# Designing a minibinder for the acidic helices of YciE

How does a small protein grip a surface crowded with carboxylates? Such groups favor water, repel other acids and leave little hydrophobic surface to bury. This was the problem posed by a helical site on the ferritin-like metal-binding protein YciE from Natrialbaceae.

Target sequence: MTIESERQLFERKLEEYYGVQNALDDLQPELASNATDQDVADFFASHHEATRAQRDRAEDVFDAINAEPSGRDPATLEGILEVHEAVVADIERSDLADFETTETGKAVERLEITQLEALLVLADRIDLDADGTDALEQNKLEAEDGLETLRDLSESY

Starting binder, 66 residues long: GLSLSELQALYEPLKDSFFPVKDLSKAVDDSDLSDEEKAAIKAKYKKIMSGYFSLIRKVDKAIAAQ

This is the structural model for those sequences.
Amino acid sequence: MTIESERQLFERKLEEYYGVQNALDDLQPELASNATDQDVADFFASHHEATRAQRDRAEDVFDAINAEPSGRDPATLEGILEVHEAVVADIERSDLADFETTETGKAVERLEITQLEALLVLADRIDLDADGTDALEQNKLEAEDGLETLRDLSESY
Amino acid sequence: GLSLSELQALYEPLKDSFFPVKDLSKAVDDSDLSDEEKAAIKAKYKKIMSGYFSLIRKVDKAIAAQ
């Protein structure tokens, strides 16, 4: 497929972001149940609710550009998770596994922030309406908050 | 205009002000208010949150222009 416009690139990147959000909806309850540190488990359990809201807001952005919500396979996230699973499989101490899980969470939040920043730049260029731009901004602020929380958890180890 | 460090210093307070408003809007769902009253209050919070987003976007654009 040829991408010829800012609008087409925006839609492609929105599909990539939505694919990440869909995969995270499945992943975060598993991370919560596997964590042995209660603060780590609580983060992923509460962040699961935030992720569902963020996915719903992404669907509103699809509506704003008159497109059906569609997710692409999230290859970058899958790579992050492949490394995570390999490292955790070699860890015997549960506290060290929890630390590794918070580090993986930080990488995922940074991926989301990178995706949302690109979407916001393109949103300006395609004159996305205020409701759609607000949705993207809220998602970015929530991802930044999650990253900050995970940084604090990582530093407590 | 403002320096890069001054613009970055505005970002965090704006973000910190947004999250309490979001939490209050969410808490309305747990109240004993009618559906109509809940919707009216949440609409006011949505407008306040949109104001924060607009300011944050202006700060982000100013930082990117450095």

The binder presented two helices to the site. Each variant carried two mutations and was compared with the incumbent, the best design up to that point. All structures and outcomes here came from computational prediction, and none was measured in a laboratory.

## Helix 2 and the region around the target's Asp134

With methionine in place of Lys46 and glutamine in place of Arg57, both on helix 2, predicted binding was much weaker. Lys46 had only grazed the target's Asp131, whereas Arg57 had lain against Thr133 and formed a salt bridge with Asp134. The variant could not be placed reliably, perhaps because it shed two positive charges beside an acidic surface.

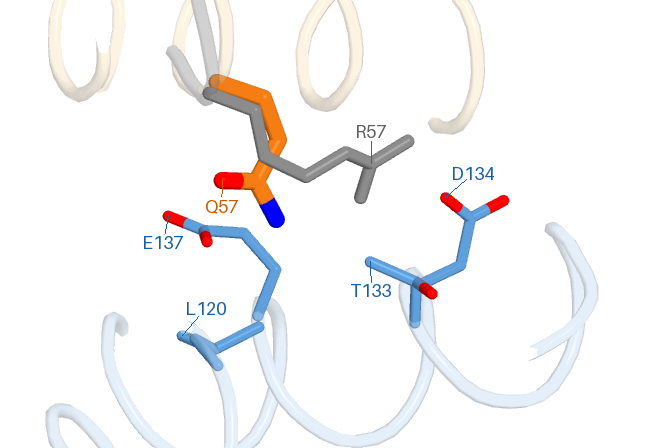
Glutamine in place of Arg57, overlaid on the earlier pose near the target's Thr133 and Asp134, with the old side chain gray, the new one orange and target residues blue. These views use one predicted model apiece and draw its polar contacts as dashes; the discussion ignores those that don't recur across predictions.

Leucine in place of Ser50, with glutamate in place of Asp60, underperformed badly in silico. No dependable binding geometry emerged. Leucine could not have reproduced the serine's hydrogen bond to the target's Asp134, a possible contributor.

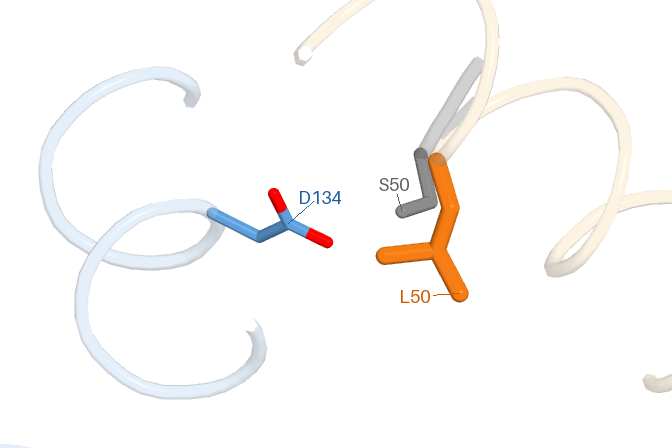
Leucine in place of Ser50, overlaid on the earlier pose beside the target's Asp134.

Histidine in place of Ser50 and isoleucine in place of Phe53 increased predicted affinity, giving a new incumbent. Histidine kept the hydrogen bond to the target's Asp134 and added packing against it. The smaller isoleucine still touched Asp134 and Glu137 but gave up Gln138 and Leu141. Meanwhile, the binder's Arg57 switched its salt bridge from Asp134 to Asp124.

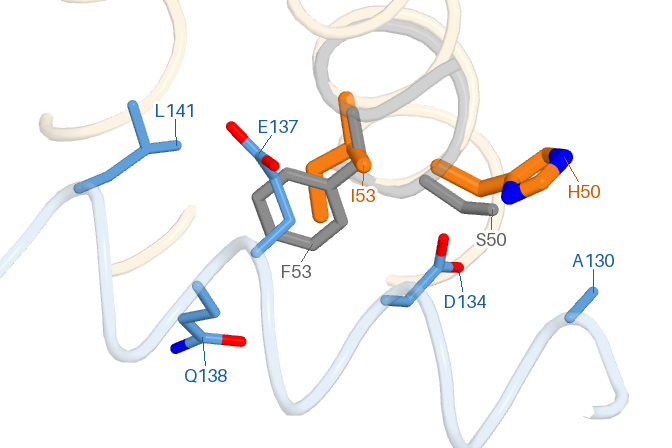
Histidine in place of Ser50 and isoleucine in place of Phe53, near the target's Asp134, Glu137, Gln138 and Leu141.

Predicted binding weakened with glutamine in place of Lys46 and glutamate in place of Asp60. The salt bridge that Lys46 had by then formed with the target's Asp131 disappeared. Glu60 still paired with the target's Lys140, but its longer chain brought negative charge near Glu144 as well as Glu137.

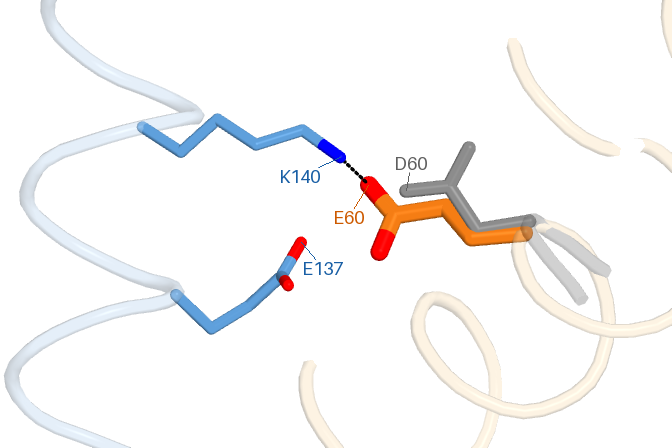
Glutamate in place of Asp60, beside the target's Glu137 and Lys140.

## Both helices and the acids flanking the target's Leu141

Arginine in place of Glu12, on helix 1, and asparagine in place of Arg57 lowered predicted affinity. Arg12 turned a repulsion from the target's Glu148 into a salt bridge. The short Asn57, however, lost the bridge to Asp124 and only brushed Thr133 and Glu137, which may have outweighed that gain.

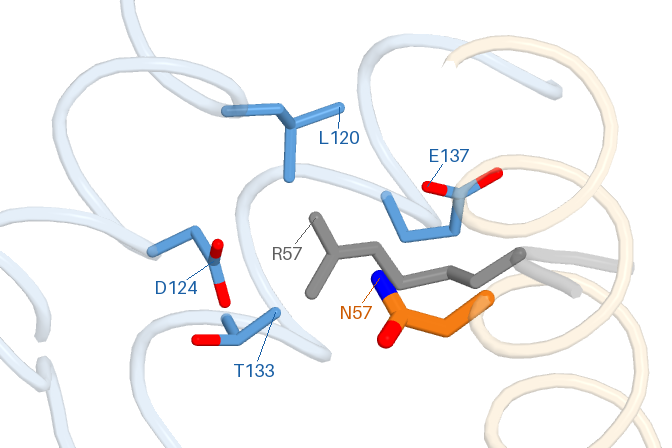
Asparagine in place of Arg57, among the target's Leu120, Asp124, Thr133 and Glu137.

A variant with isoleucine in place of Tyr11 and leucine in place of Phe18 underperformed in silico. Tyr11 had packed against and hydrogen-bonded to the target's Glu144, while isoleucine found no lasting partner. Phe18 had covered Gln138 and Leu141, while leucine scarcely reached Leu141. Both replacements seemed too small.

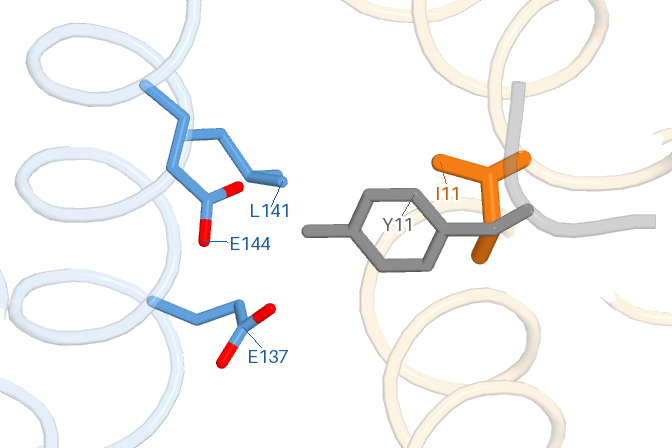
Isoleucine in place of Tyr11, near the target's Leu141 and Glu144.

Phenylalanine in place of Tyr11 and threonine in place of Asp60 gave weaker predicted binding. Lacking a hydroxyl, Phe11 lost the hydrogen bond to the target's Glu144 and rested on Leu141. Thr60 relieved a repulsion from Glu137 but surrendered the salt bridge to Lys140.

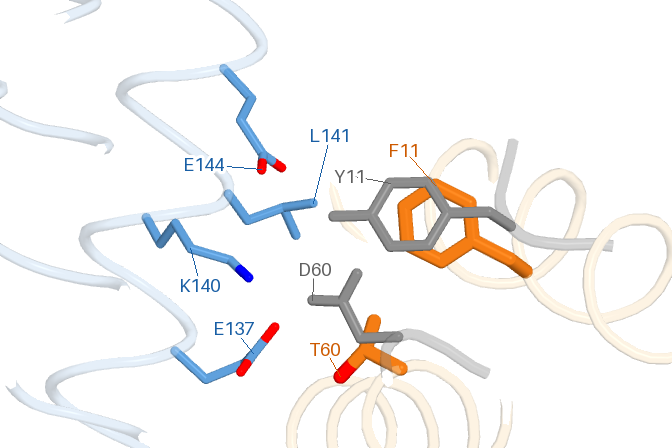
Phenylalanine in place of Tyr11 and threonine in place of Asp60, near the target's Glu137, Lys140, Leu141 and Glu144.

Predicted affinity fell with glycine in place of Glu12 and histidine in place of Arg57. Glycine removed the repulsion from the target's Glu148, though it generally destabilizes helices. Histidine retained the packing on Thr133 and Glu137 and hydrogen-bonded to the latter, but the bridge to Asp124 was gone, suggesting that arginine's reach and charge mattered.

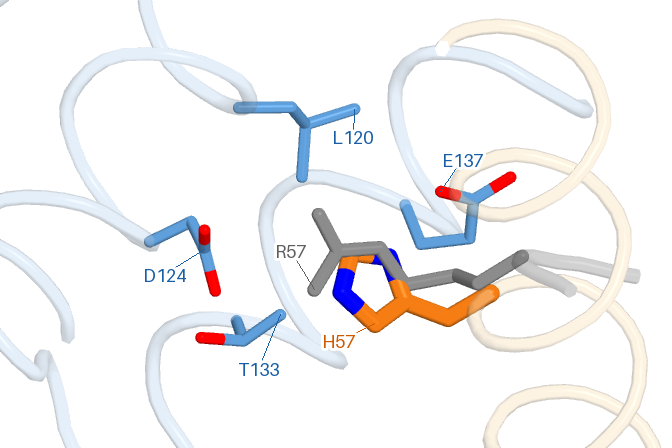
Histidine in place of Arg57, near the target's Asp124, Thr133 and Glu137.

Serine in place of His50, together with glutamine in place of Ile53, sharply decreased predicted affinity. The old pair had packed on the target's Asp134 and Glu137, and the new pair yielded no trustworthy pose. Since the starting binder had tolerated Ser50, losing the hydrophobic side chain at 53 was the likelier cause.

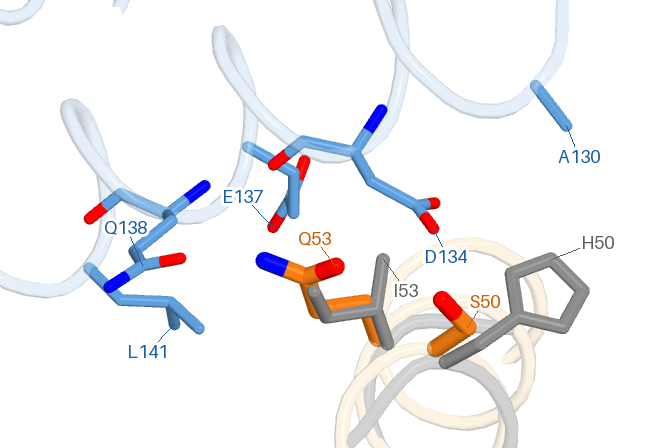
Serine in place of His50 and glutamine in place of Ile53, overlaid on the earlier pose near the target's Asp134 and Glu137.

On helix 1, phenylalanine in place of Lys15 and methionine in place of Phe19 outperformed the incumbent in silico and replaced it. Lys15 had touched the target's Leu141 and bridged to Glu144 and Glu148; Phe15 lay across Leu141, Glu144 and Asp145. Met19 kept only Asp145, releasing Leu141 and Glu142. Broad packing at 15 may have been worth more than exposed salt bridges, which compete with water.

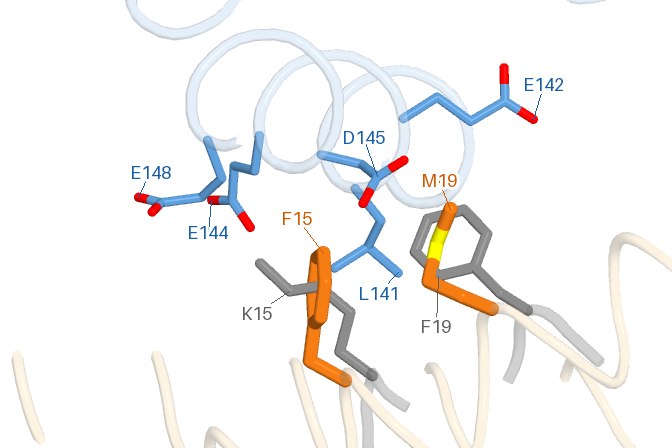
Phenylalanine in place of Lys15 and methionine in place of Phe19, near the target's Leu141, Glu144 and Asp145.

Predicted binding was far weaker with arginine in place of Lys46 and isoleucine in place of Lys61. These helix 2 lysines had paired with the target's Asp131 and Asp124, respectively. Arginine preserved a charge and isoleucine removed one, but without a credible pose their effects could not be separated.

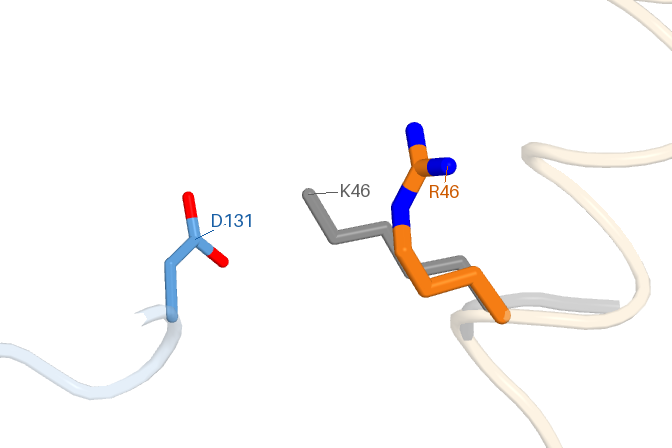
Arginine in place of Lys46, overlaid on the earlier pose beside the target's Asp131.

Serine in place of Phe18 and methionine in place of Lys46 caused a steep drop in predicted affinity. The complex was too uncertain to inspect. Plausibly, serine left the target's Gln138 and Leu141 uncovered, while methionine could not form the salt bridge to Asp131.

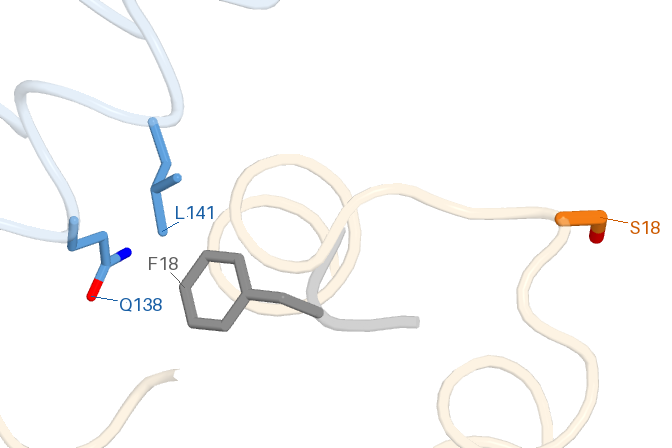
Serine in place of Phe18, overlaid on the earlier pose near the target's Gln138 and Leu141.

## Helix 1 and the surface around the target's Glu142

Asparagine in place of Lys22 and tyrosine in place of Lys26 strengthened predicted binding, and this variant became the incumbent. Where Lys22 had leaned on the target's Gln138 and Glu142, asparagine hydrogen-bonded to both. Tyr26 traded a salt bridge with Glu49 for packing on the target's Ala53 and Glu142, plus hydrogen bonds to Glu142 and the target's own Arg57. Tyrosine suited this mixed surface by offering both a ring and a hydroxyl.

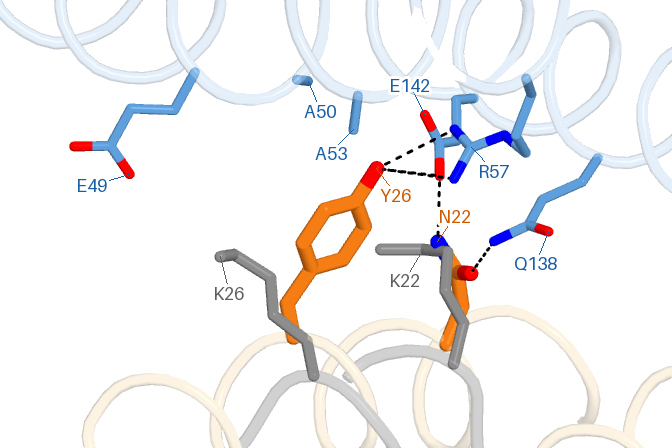
Asparagine in place of Lys22 and tyrosine in place of Lys26, near the target's Ala53, Arg57, Gln138 and Glu142.

Glutamine in place of Asn22 and lysine in place of Tyr26 underperformed by a wide margin in silico. Gln22 kept both hydrogen bonds and added packing, whereas Lys26 made no steady contact with the target. The loss of tyrosine therefore looked the more damaging change.

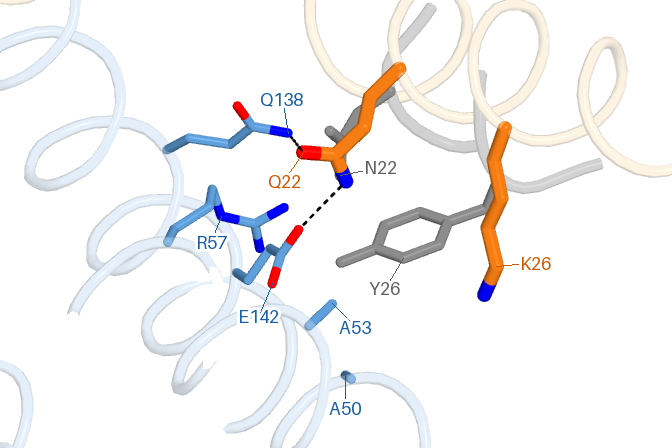
Glutamine in place of Asn22 and lysine in place of Tyr26, near the target's Ala53, Arg57, Gln138 and Glu142.

Predicted affinity rose with arginine in place of Tyr11 and tyrosine in place of Phe18, and both were carried forward. Arg11 replaced a hydrogen bond to the target's Glu144 with a salt bridge, despite lying near the positive Lys140. Tyr18 stayed on Leu141 but lost Gln138, so the contacts offered a clearer rationale for arginine.

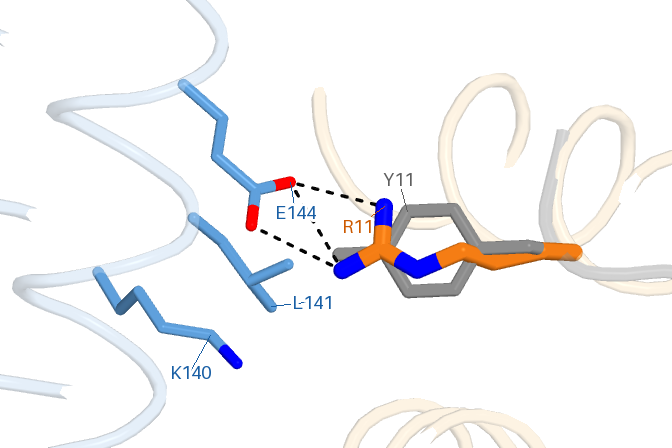
Arginine in place of Tyr11, near the target's Lys140, Leu141 and Glu144.

Asparagine in place of Tyr26 and proline in place of Arg57 made predicted binding much weaker. No reliable pose remained. The variant lacked both the ring over the target's Ala50 and Ala53 and the charge that bridged to Asp124 and Glu137; proline may also have distorted helix 2.

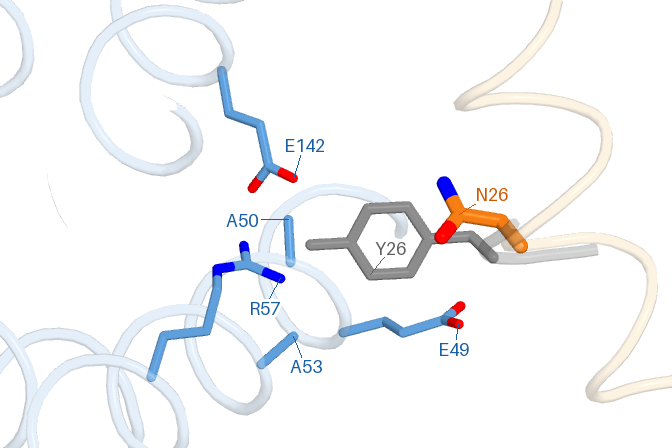
Asparagine in place of Tyr26, overlaid on the earlier pose near the target's Ala50, Ala53, Arg57 and Glu142.

With phenylalanine in place of Tyr18 and serine in place of Asn22, predicted affinity decreased. Phe18 regained packing on the target's Gln138. Ser22 kept the hydrogen bond to Glu142 but not to Gln138, suggesting that it was too short to link the two.

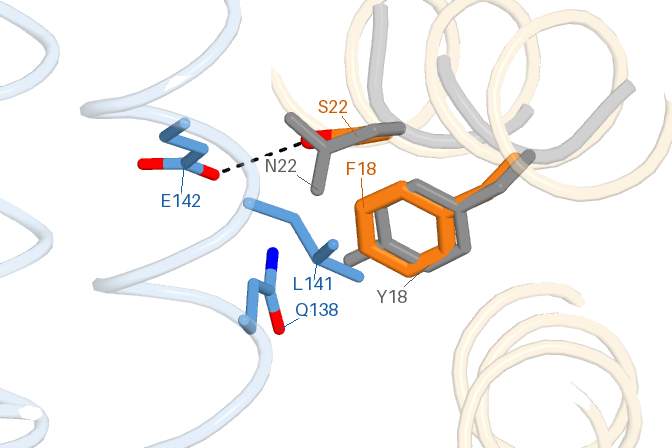
Phenylalanine in place of Tyr18 and serine in place of Asn22, near the target's Gln138, Leu141 and Glu142.

Tyrosine in place of Phe15 and valine in place of Ile53 underperformed in silico. Tyr15 added hydrogen bonds to the target's backbone at Leu141 and Asp145 but stopped packing on Glu144. Valine, one carbon smaller than isoleucine, kept Glu137 and lost Asp134. The new hydrogen bonds apparently did not repay the lost packing.

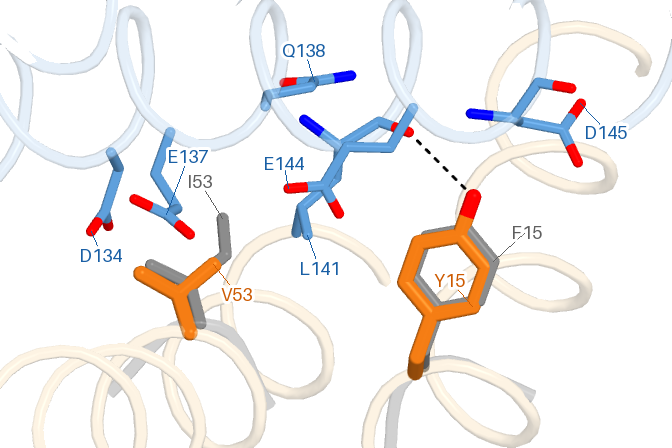
Tyrosine in place of Phe15 and valine in place of Ile53, near the target's Asp134, Glu137, Leu141, Glu144 and Asp145.

## The interface as a whole

The best design carried Arg11, Phe15, Tyr18, Met19, Asn22, Tyr26, His50 and Ile53. Its interface was modelled with confidence, and its predicted binding was far stronger than that of the starting binder.

Its sequence: GLSLSELQALREPLFDSYMPVNDLSYAVDDSDLSDEEKAAIKAKYKKIMHGYISLIRKVDKAIAAQ

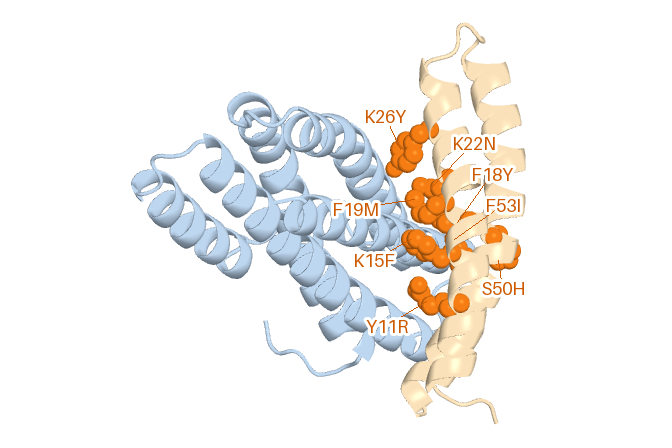
The final complex, with the target pale blue, the binder pale orange and side chains that differ from the start shown as orange spheres.

Because mutations came in pairs, preferences at single positions remained inferences. On helix 1, the predictions favored aromatic rings at 15 and 18 over the target's Leu141, arginine at 11 for Glu144, and asparagine at 22 linking Gln138 and Glu142. They also favored tyrosine at 26, against the target's alanines, Arg57 and Glu142.

On helix 2, they favored histidine at 50 and isoleucine at 53 around the target's Asp134, a long cation at 57 for Asp124 and Glu137, and aspartate at 60 for Lys140. They argued against shrinking the rings at 18 and 26, making 53 polar, or replacing the binder's Lys46, Arg57 or Lys61. Acidic as the site was, the predictions favored a few well-placed charges combined with close packing and hydrogen bonds.